The target was a clathrin/coatomer adaptor adaptin-like N-terminal domain-containing protein.

Target sequence: MQTDNVELKKLVYLYLMNYAKSQPDLAIMAVNTFVKDCEDTNPLIRALAVRTMGCIRVEKITEYLCEPLRKCMKDEDPYVRKTAAVCVAKLHDMNPKLVEEQGISWFG

Starting minibinder sequence: SEEREIQIKLAKKLGKAFLKYAKSVAEDVDNDDEELKRRIKKIKKLSKQLLKIIEEIEDDDDDDGEELEPKQPKLVFVVIKLWNAVEEERRQQ

Folding the sequences together gives this model.
Amino acid sequence: MQTDNVELKKLVYLYLMNYAKSQPDLAIMAVNTFVKDCEDTNPLIRALAVRTMGCIRVEKITEYLCEPLRKCMKDEDPYVRKTAAVCVAKLHDMNPKLVEEQGISWFG
Amino acid sequence: SEEREIQIKLAKKLGKAFLKYAKSVAEDVDNDDEELKRRIKKIKKLSKQLLKIIEEIEDDDDDDGEELEPKQPKLVFVVIKLWNAVEEERRQQ
Repeated sequence: MQTDNVELKKLVYLYLMNYAKSQPDLAIMAVNTFVKDCEDTNPLIRALAVRTMGCIRVEKITEYLCEPLRKCMKDEDPYVRKTAAVCVAKLHDMNPKLVEEQGISWFG
Repeated sequence: SEEREIQIKLAKKLGKAFLKYAKSVAEDVDNDDEELKRRIKKIKKLSKQLLKIIEEIEDDDDDDGEELEPKQPKLVFVVIKLWNAVEEERRQQ
């Protein structure tokens, strides 16, 4: 039931994203789910997690997203890499100092 | 607020989707697979619990926003438990 599982995951992510925006102190509960899914064997799941993380825009959890994003920038799948680059750009617009201080590198 | 209404609407959609998923998996379950049966029962129980919490939030008898805010962590916790239960079923192949 992989197709049904992906649709369920999209709904879970949509709910968690909306909750994280309204309850930033509790957003950390959702971060573990996104970080775990960035290591999923299915590149569609990895890309979904990365895209969702880029949409949350909660400053409190941004520092926890840098390591998963750095890994996804080097992902074997080009769609995951493209999605990660868009997410990094979004985070840079939100908090340029954090992104620069974390040294997120496209090469390594 | 509009954000609250959106969150409640999404949580309802999730509860119904998880019940639909559990029913679909139950149609294919092997009678000898007690582990899978237990996971399906857990998913159904949590889905019903989720919908019950939503019903309590939608109760019009006491429109006090303070009580609604403390109950949202309970709702998020159930959503995360539901997802973890589904992930266990998927990872078990």

All structures and outcomes described here are model predictions, and none has been tested experimentally.

According to the model, the first variant, V79I with E89V, likely enhanced binding. In the binder's third helix, I79 lay against target Y15 as valine had, while position 89 made no steady contact before or after. Binder V76 moved from target Y15 and Y19 to L26, and binder I80 gained target D25 and L26. The larger isoleucine may have fitted the aromatic ring better, although neither mutation was tested alone. Both entered the working design.

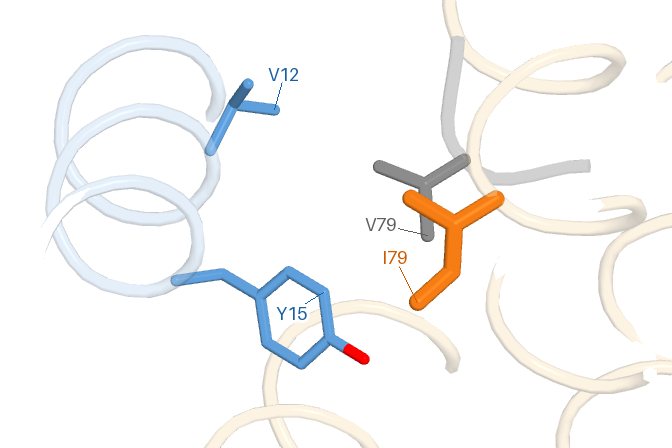
V79I near target V12 and Y15, with the old side chain in gray, the new one in orange and target residues in blue. Throughout, dashed lines are the polar contacts of just the one model drawn; the description keeps to bonds found in a majority of the models.

Following I79D, predicted binding was sharply reduced. The model could no longer place the binder reliably on the target. Isoleucine had offered a nonpolar surface to target Y15, whereas a carboxylate there would probably lose water without finding a compensating charge. I79 was retained.

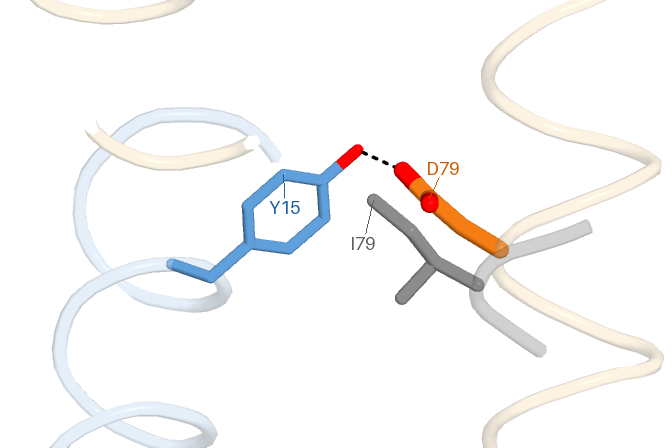
I79D beside target Y15.

The pair L14K and I79V scored far worse than the working design in predicted binding, with no dependable bound structure. L14, in the binder's first helix, had rested on target L11, V12 and Y15, a hydrophobic patch ill suited to lysine. Because valine at 79 had been accommodated in the starting design, L14K was the likelier cause. Neither mutation was kept.

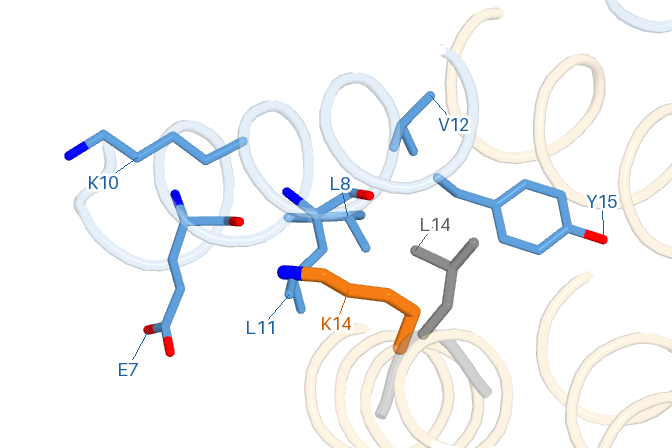
L14K near target L8, L11, V12 and Y15, with the variant laid onto the earlier design's pose.

Carrying W83Q, the binder probably bound about as well as the working design. The tryptophan, in the third helix, had covered target L8, K9, V12, M29 and T33 and hydrogen-bonded to T33, while glutamine touched only K9. Elsewhere, binder Q7 regained a hydrogen bond to target S22 and binder V76 returned to target Y15, which may have offset the loss. The large ring thus appeared dispensable, but the mutation was not adopted.

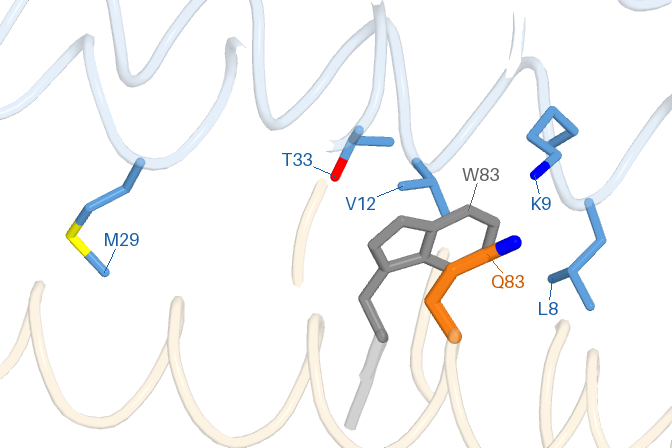
W83Q among target L8, K9, V12, M29 and T33.

With V76R and I80H, computed binding came out far weaker than for the working design, and the binder's position became uncertain. In the third helix, V76 had contacted target Q23 and L26, and I80 had contacted target D25, L26 and M29. Charged or polar replacements plausibly disrupted packing against the leucine and methionine, though their separate effects were unresolved. Both were discarded.

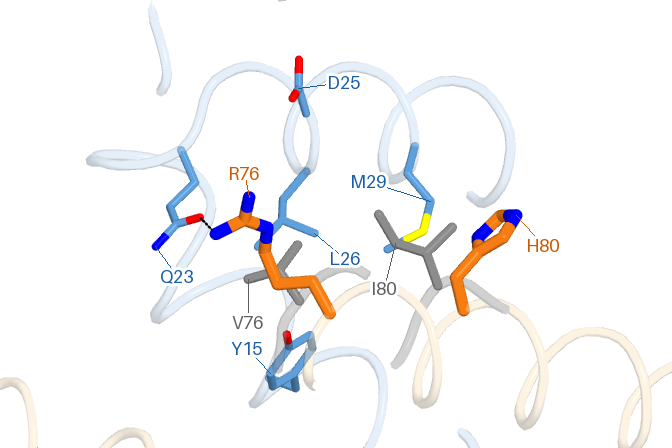
V76R and I80H near target Y15, Q23, D25, L26 and M29.

The binder next received I6R and W83H, and the predicted outcome was an improvement. Position 6, in the first helix, had no lasting target contact with either side chain. H83 gave up the tryptophan's contacts with target L8 and M29 but stayed against V12 and T33 and formed hydrogen bonds to K9 and D37. The pose shifted, bringing binder V76 onto target Y15 and Y19 and binder F77 onto target M29. A smaller ring able to donate and accept hydrogen bonds may suit this boundary between nonpolar and charged surface, although a contribution from I6R could not be excluded. Both mutations were carried forward.

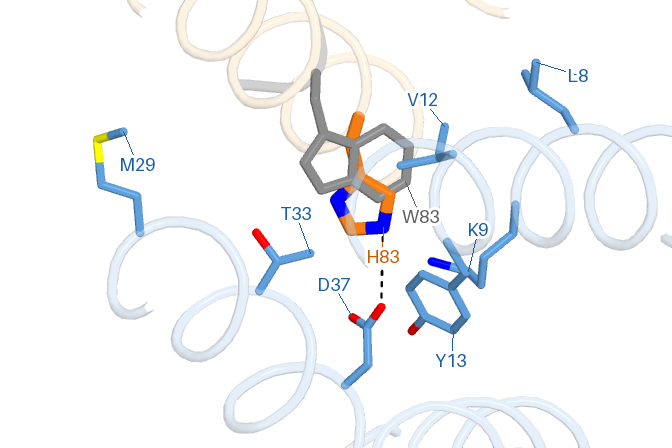
W83H with target K9, V12, T33 and D37 among the surrounding residues.

The model indicated that F18L with R90Y likely diminished binding severely, and it found no trustworthy arrangement of the complex. F18, in the first helix, had lain against target L8 and V12, and R90, in the third, had formed a salt bridge with target D40. Leucine offers less surface than phenylalanine, and tyrosine cannot supply the positive charge, so either change could have been responsible. The working design was unchanged.

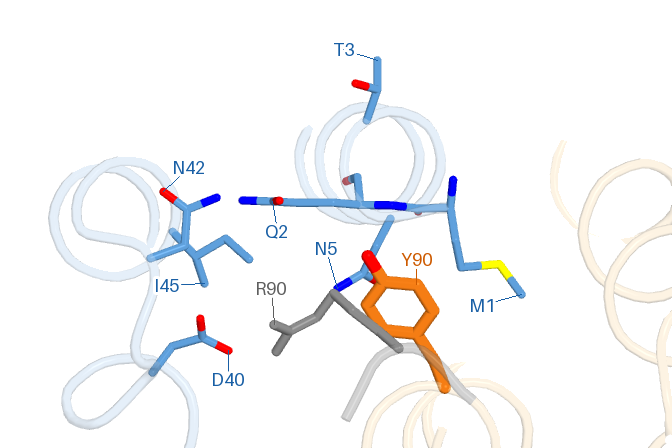
R90Y near target N5, D40, N42 and I45.

After N84D, modelled binding to the target was enhanced. This third-helix position only grazed target K36, whether as asparagine or as aspartate. Elsewhere, binder Q7 gained a hydrogen bond to the backbone of target Y15, and binder V76 and I79 reached target M29 and V12, respectively. Attraction between the new negative charge and the lysine was a plausible explanation, though the direct contact did not establish it. D84 joined the working design.

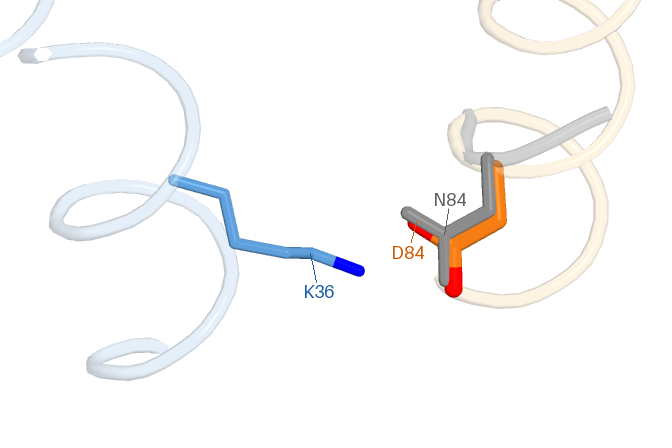
N84D beside target K36.

Relative to the working design, V76I with E87Y was predicted to bind worse. I76 kept the valine's contacts with target Y15, Y19 and M29. In the third helix, E87 had formed a salt bridge with target K9 while lying close to the like charges of target D37 and D40, whereas tyrosine leaned on K36 instead. Binder Q7 also lost its contact with target N18 and its bond to the Y15 backbone. Added bulk at either site may have unsettled the fit, and neither mutation was retained.

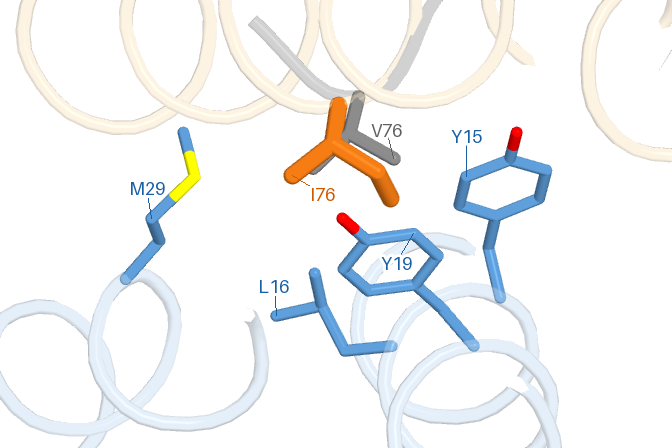
V76I among target Y15, L16, Y19 and M29.

The variant carrying Y21Q was probably a much weaker binder than the working design. Glutamine at this first-helix position still touched target L8, as tyrosine had, but the contacts gained alongside N84D by binder Q7, V76 and I79 disappeared. The broad aromatic ring may have seated the helix on L8 better than a flexible amide could, although the local contacts did not account for so large a decline. Y21 stayed.

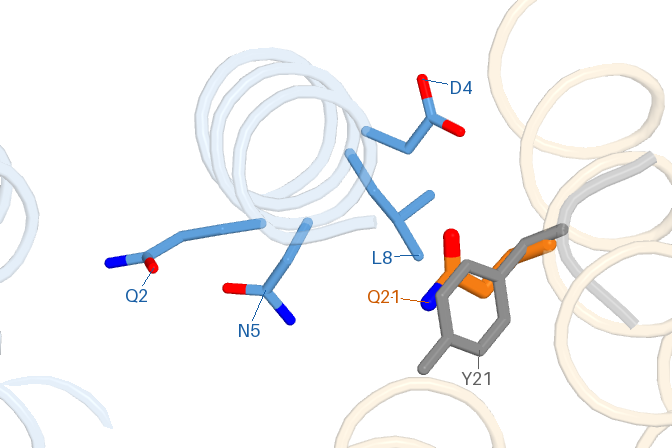
Y21Q near target Q2, D4, N5 and L8.

With L68G and E87I, predicted binding was about equal to that of the working design. Position 68, in a binder loop, had no consistent target contact in either form. I87 merely brushed target K9 and D37, giving up the salt bridge to K9 but also removing a negative charge from beside target D37 and D40. These effects may have roughly cancelled. The pair was not taken forward.

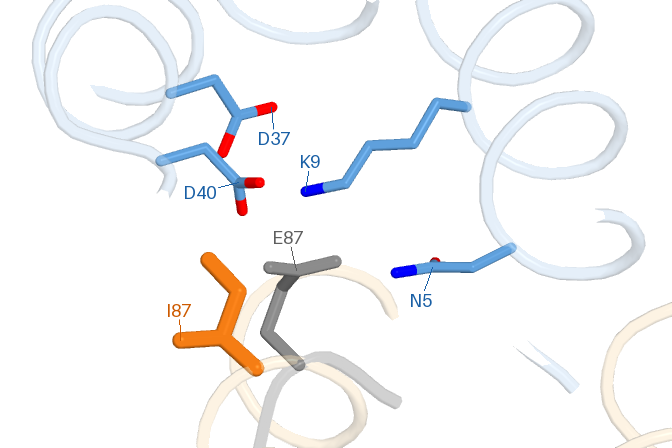
E87I near target N5, K9, D37 and D40.

The single mutation E87N was then made, and the computed result was an improvement in binding. In place of the glutamate's salt bridge, asparagine hydrogen-bonded to both target K9 and D37. Binder Y21 also gained contact with target N5, while binder I79 and V86 lost target V12 and L8. A small neutral amide can engage both charges without repelling the aspartates, which would explain an advantage over glutamate and over the isoleucine and tyrosine variants, which lacked these bonds. N87 entered the working design.

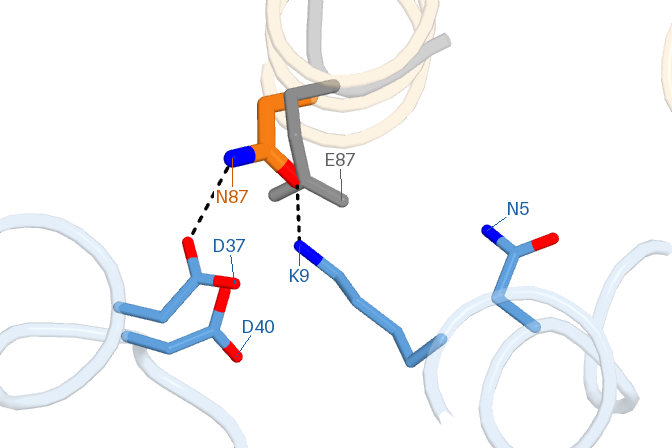
E87N near target N5, K9, D37 and D40.

By the model's account, L10V with F18R likely weakened binding greatly. In the first helix, L10 had contacted target L14 and Y15, whereas valine met L11 instead. R18 kept the phenylalanine's contact with target L8 but lost V12. The pose shifted, and binder Q7 lost its hydrogen bonds to target N18 and the Y15 backbone. A shorter side chain at 10 and a charge at 18 could each have disturbed this hydrophobic face. Both were rejected.

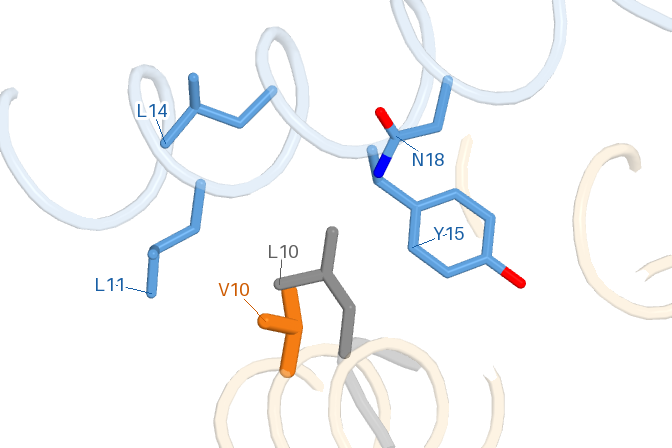
L10V near target L11, L14, Y15 and N18.

Following K13D and A17M, predicted binding was essentially unaltered. In the first helix, K13 had rested on target L11, which the shorter aspartate hardly reached. Methionine contacted target E7, L8 and L11, where alanine had only skimmed the two leucines. Packing gained at one site may have balanced packing lost at the other, and the working design kept K13 and A17.

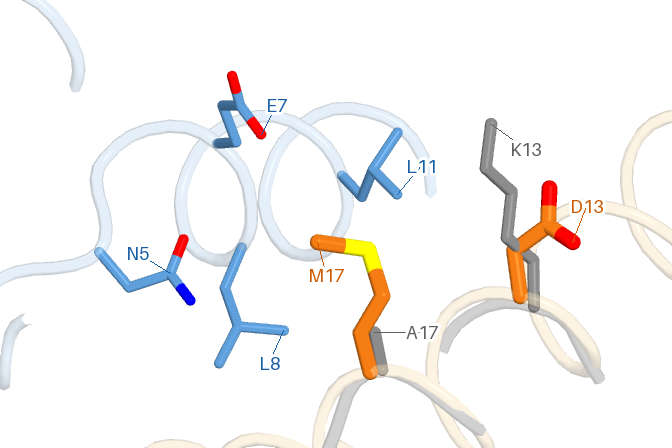
A17M and K13D near target N5, E7, L8 and L11.

Compared with the working design, D28S was equivalent in modelled binding. The aspartate, in the first helix, had made only marginal contact with target Q2, and serine made no persistent contact. The charge there seemed to contribute little, and the mutation was not kept.

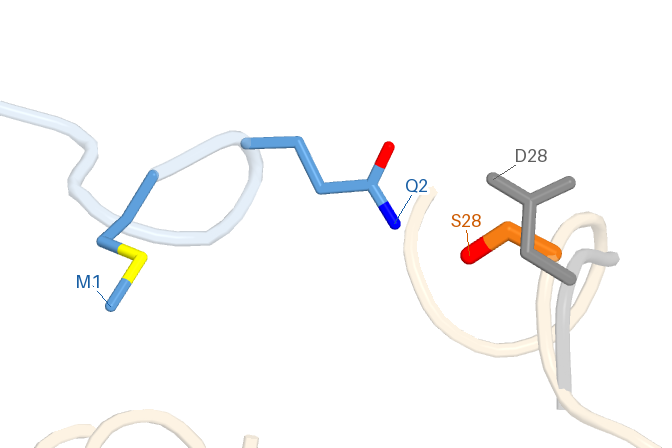
D28S near target M1 and Q2.

Carrying D28E, the binder was probably no different in affinity from the working design. Glutamate preserved the charge on a longer side chain but lost the faint contact with target Q2. Together with the serine result, this suggested that position 28 lay outside the productive interface. D28 remained.

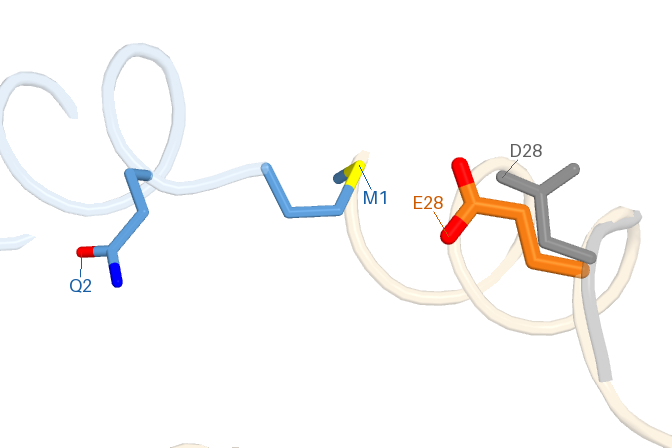
D28E near target M1 and Q2.

The best design overall was the working design established by E87N, which carried I6R, V79I, W83H, N84D, E87N and E89V. It was predicted to bind far better than the starting design, with a confidently modelled interface in which binder D84 formed a salt bridge with target K36.

Final minibinder sequence: SEERERQIKLAKKLGKAFLKYAKSVAEDVDNDDEELKRRIKKIKKLSKQLLKIIEEIEDDDDDDGEELEPKQPKLVFVIIKLHDAVNEVRRQQ

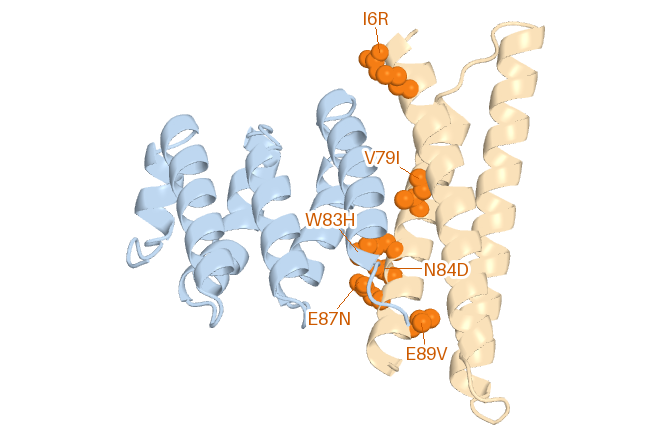
The final complex, with the target in pale blue, the binder in pale orange and side chains differing from the start as orange spheres.

Taken together, the predictions favored a hydrophobic core supplied by the binder's first and third helices. In the first, L10, A11, L14, F18 and Y21 covered target L8, L11, V12, L14 and Y15, with aromatic rings apparently preferred at 18 and 21, while Q7 hydrogen-bonded to target N18 and the Y15 backbone. In the third, aliphatic V76, I79 and I80 covered target Y15, L16, Y19 and M29. Beside this core, the predictions favored matched polar groups: histidine at 83 and asparagine at 87 for target K9 and D37, aspartate at 84 for target K36, and arginine at 90 for target D40, although the roles of H83 and R90 were never isolated.

The predictions argued against a charge at binder position 79 and the replacement of Y21 by glutamine. On evidence from paired mutations, they also disfavored charged or polar residues at 14, 18, 76 and 80, and smaller side chains at 10 and 18. At position 87 they preferred a small neutral hydrogen-bonding group to an acidic or bulky one, whereas the changes at peripheral position 28 offered no predicted gain.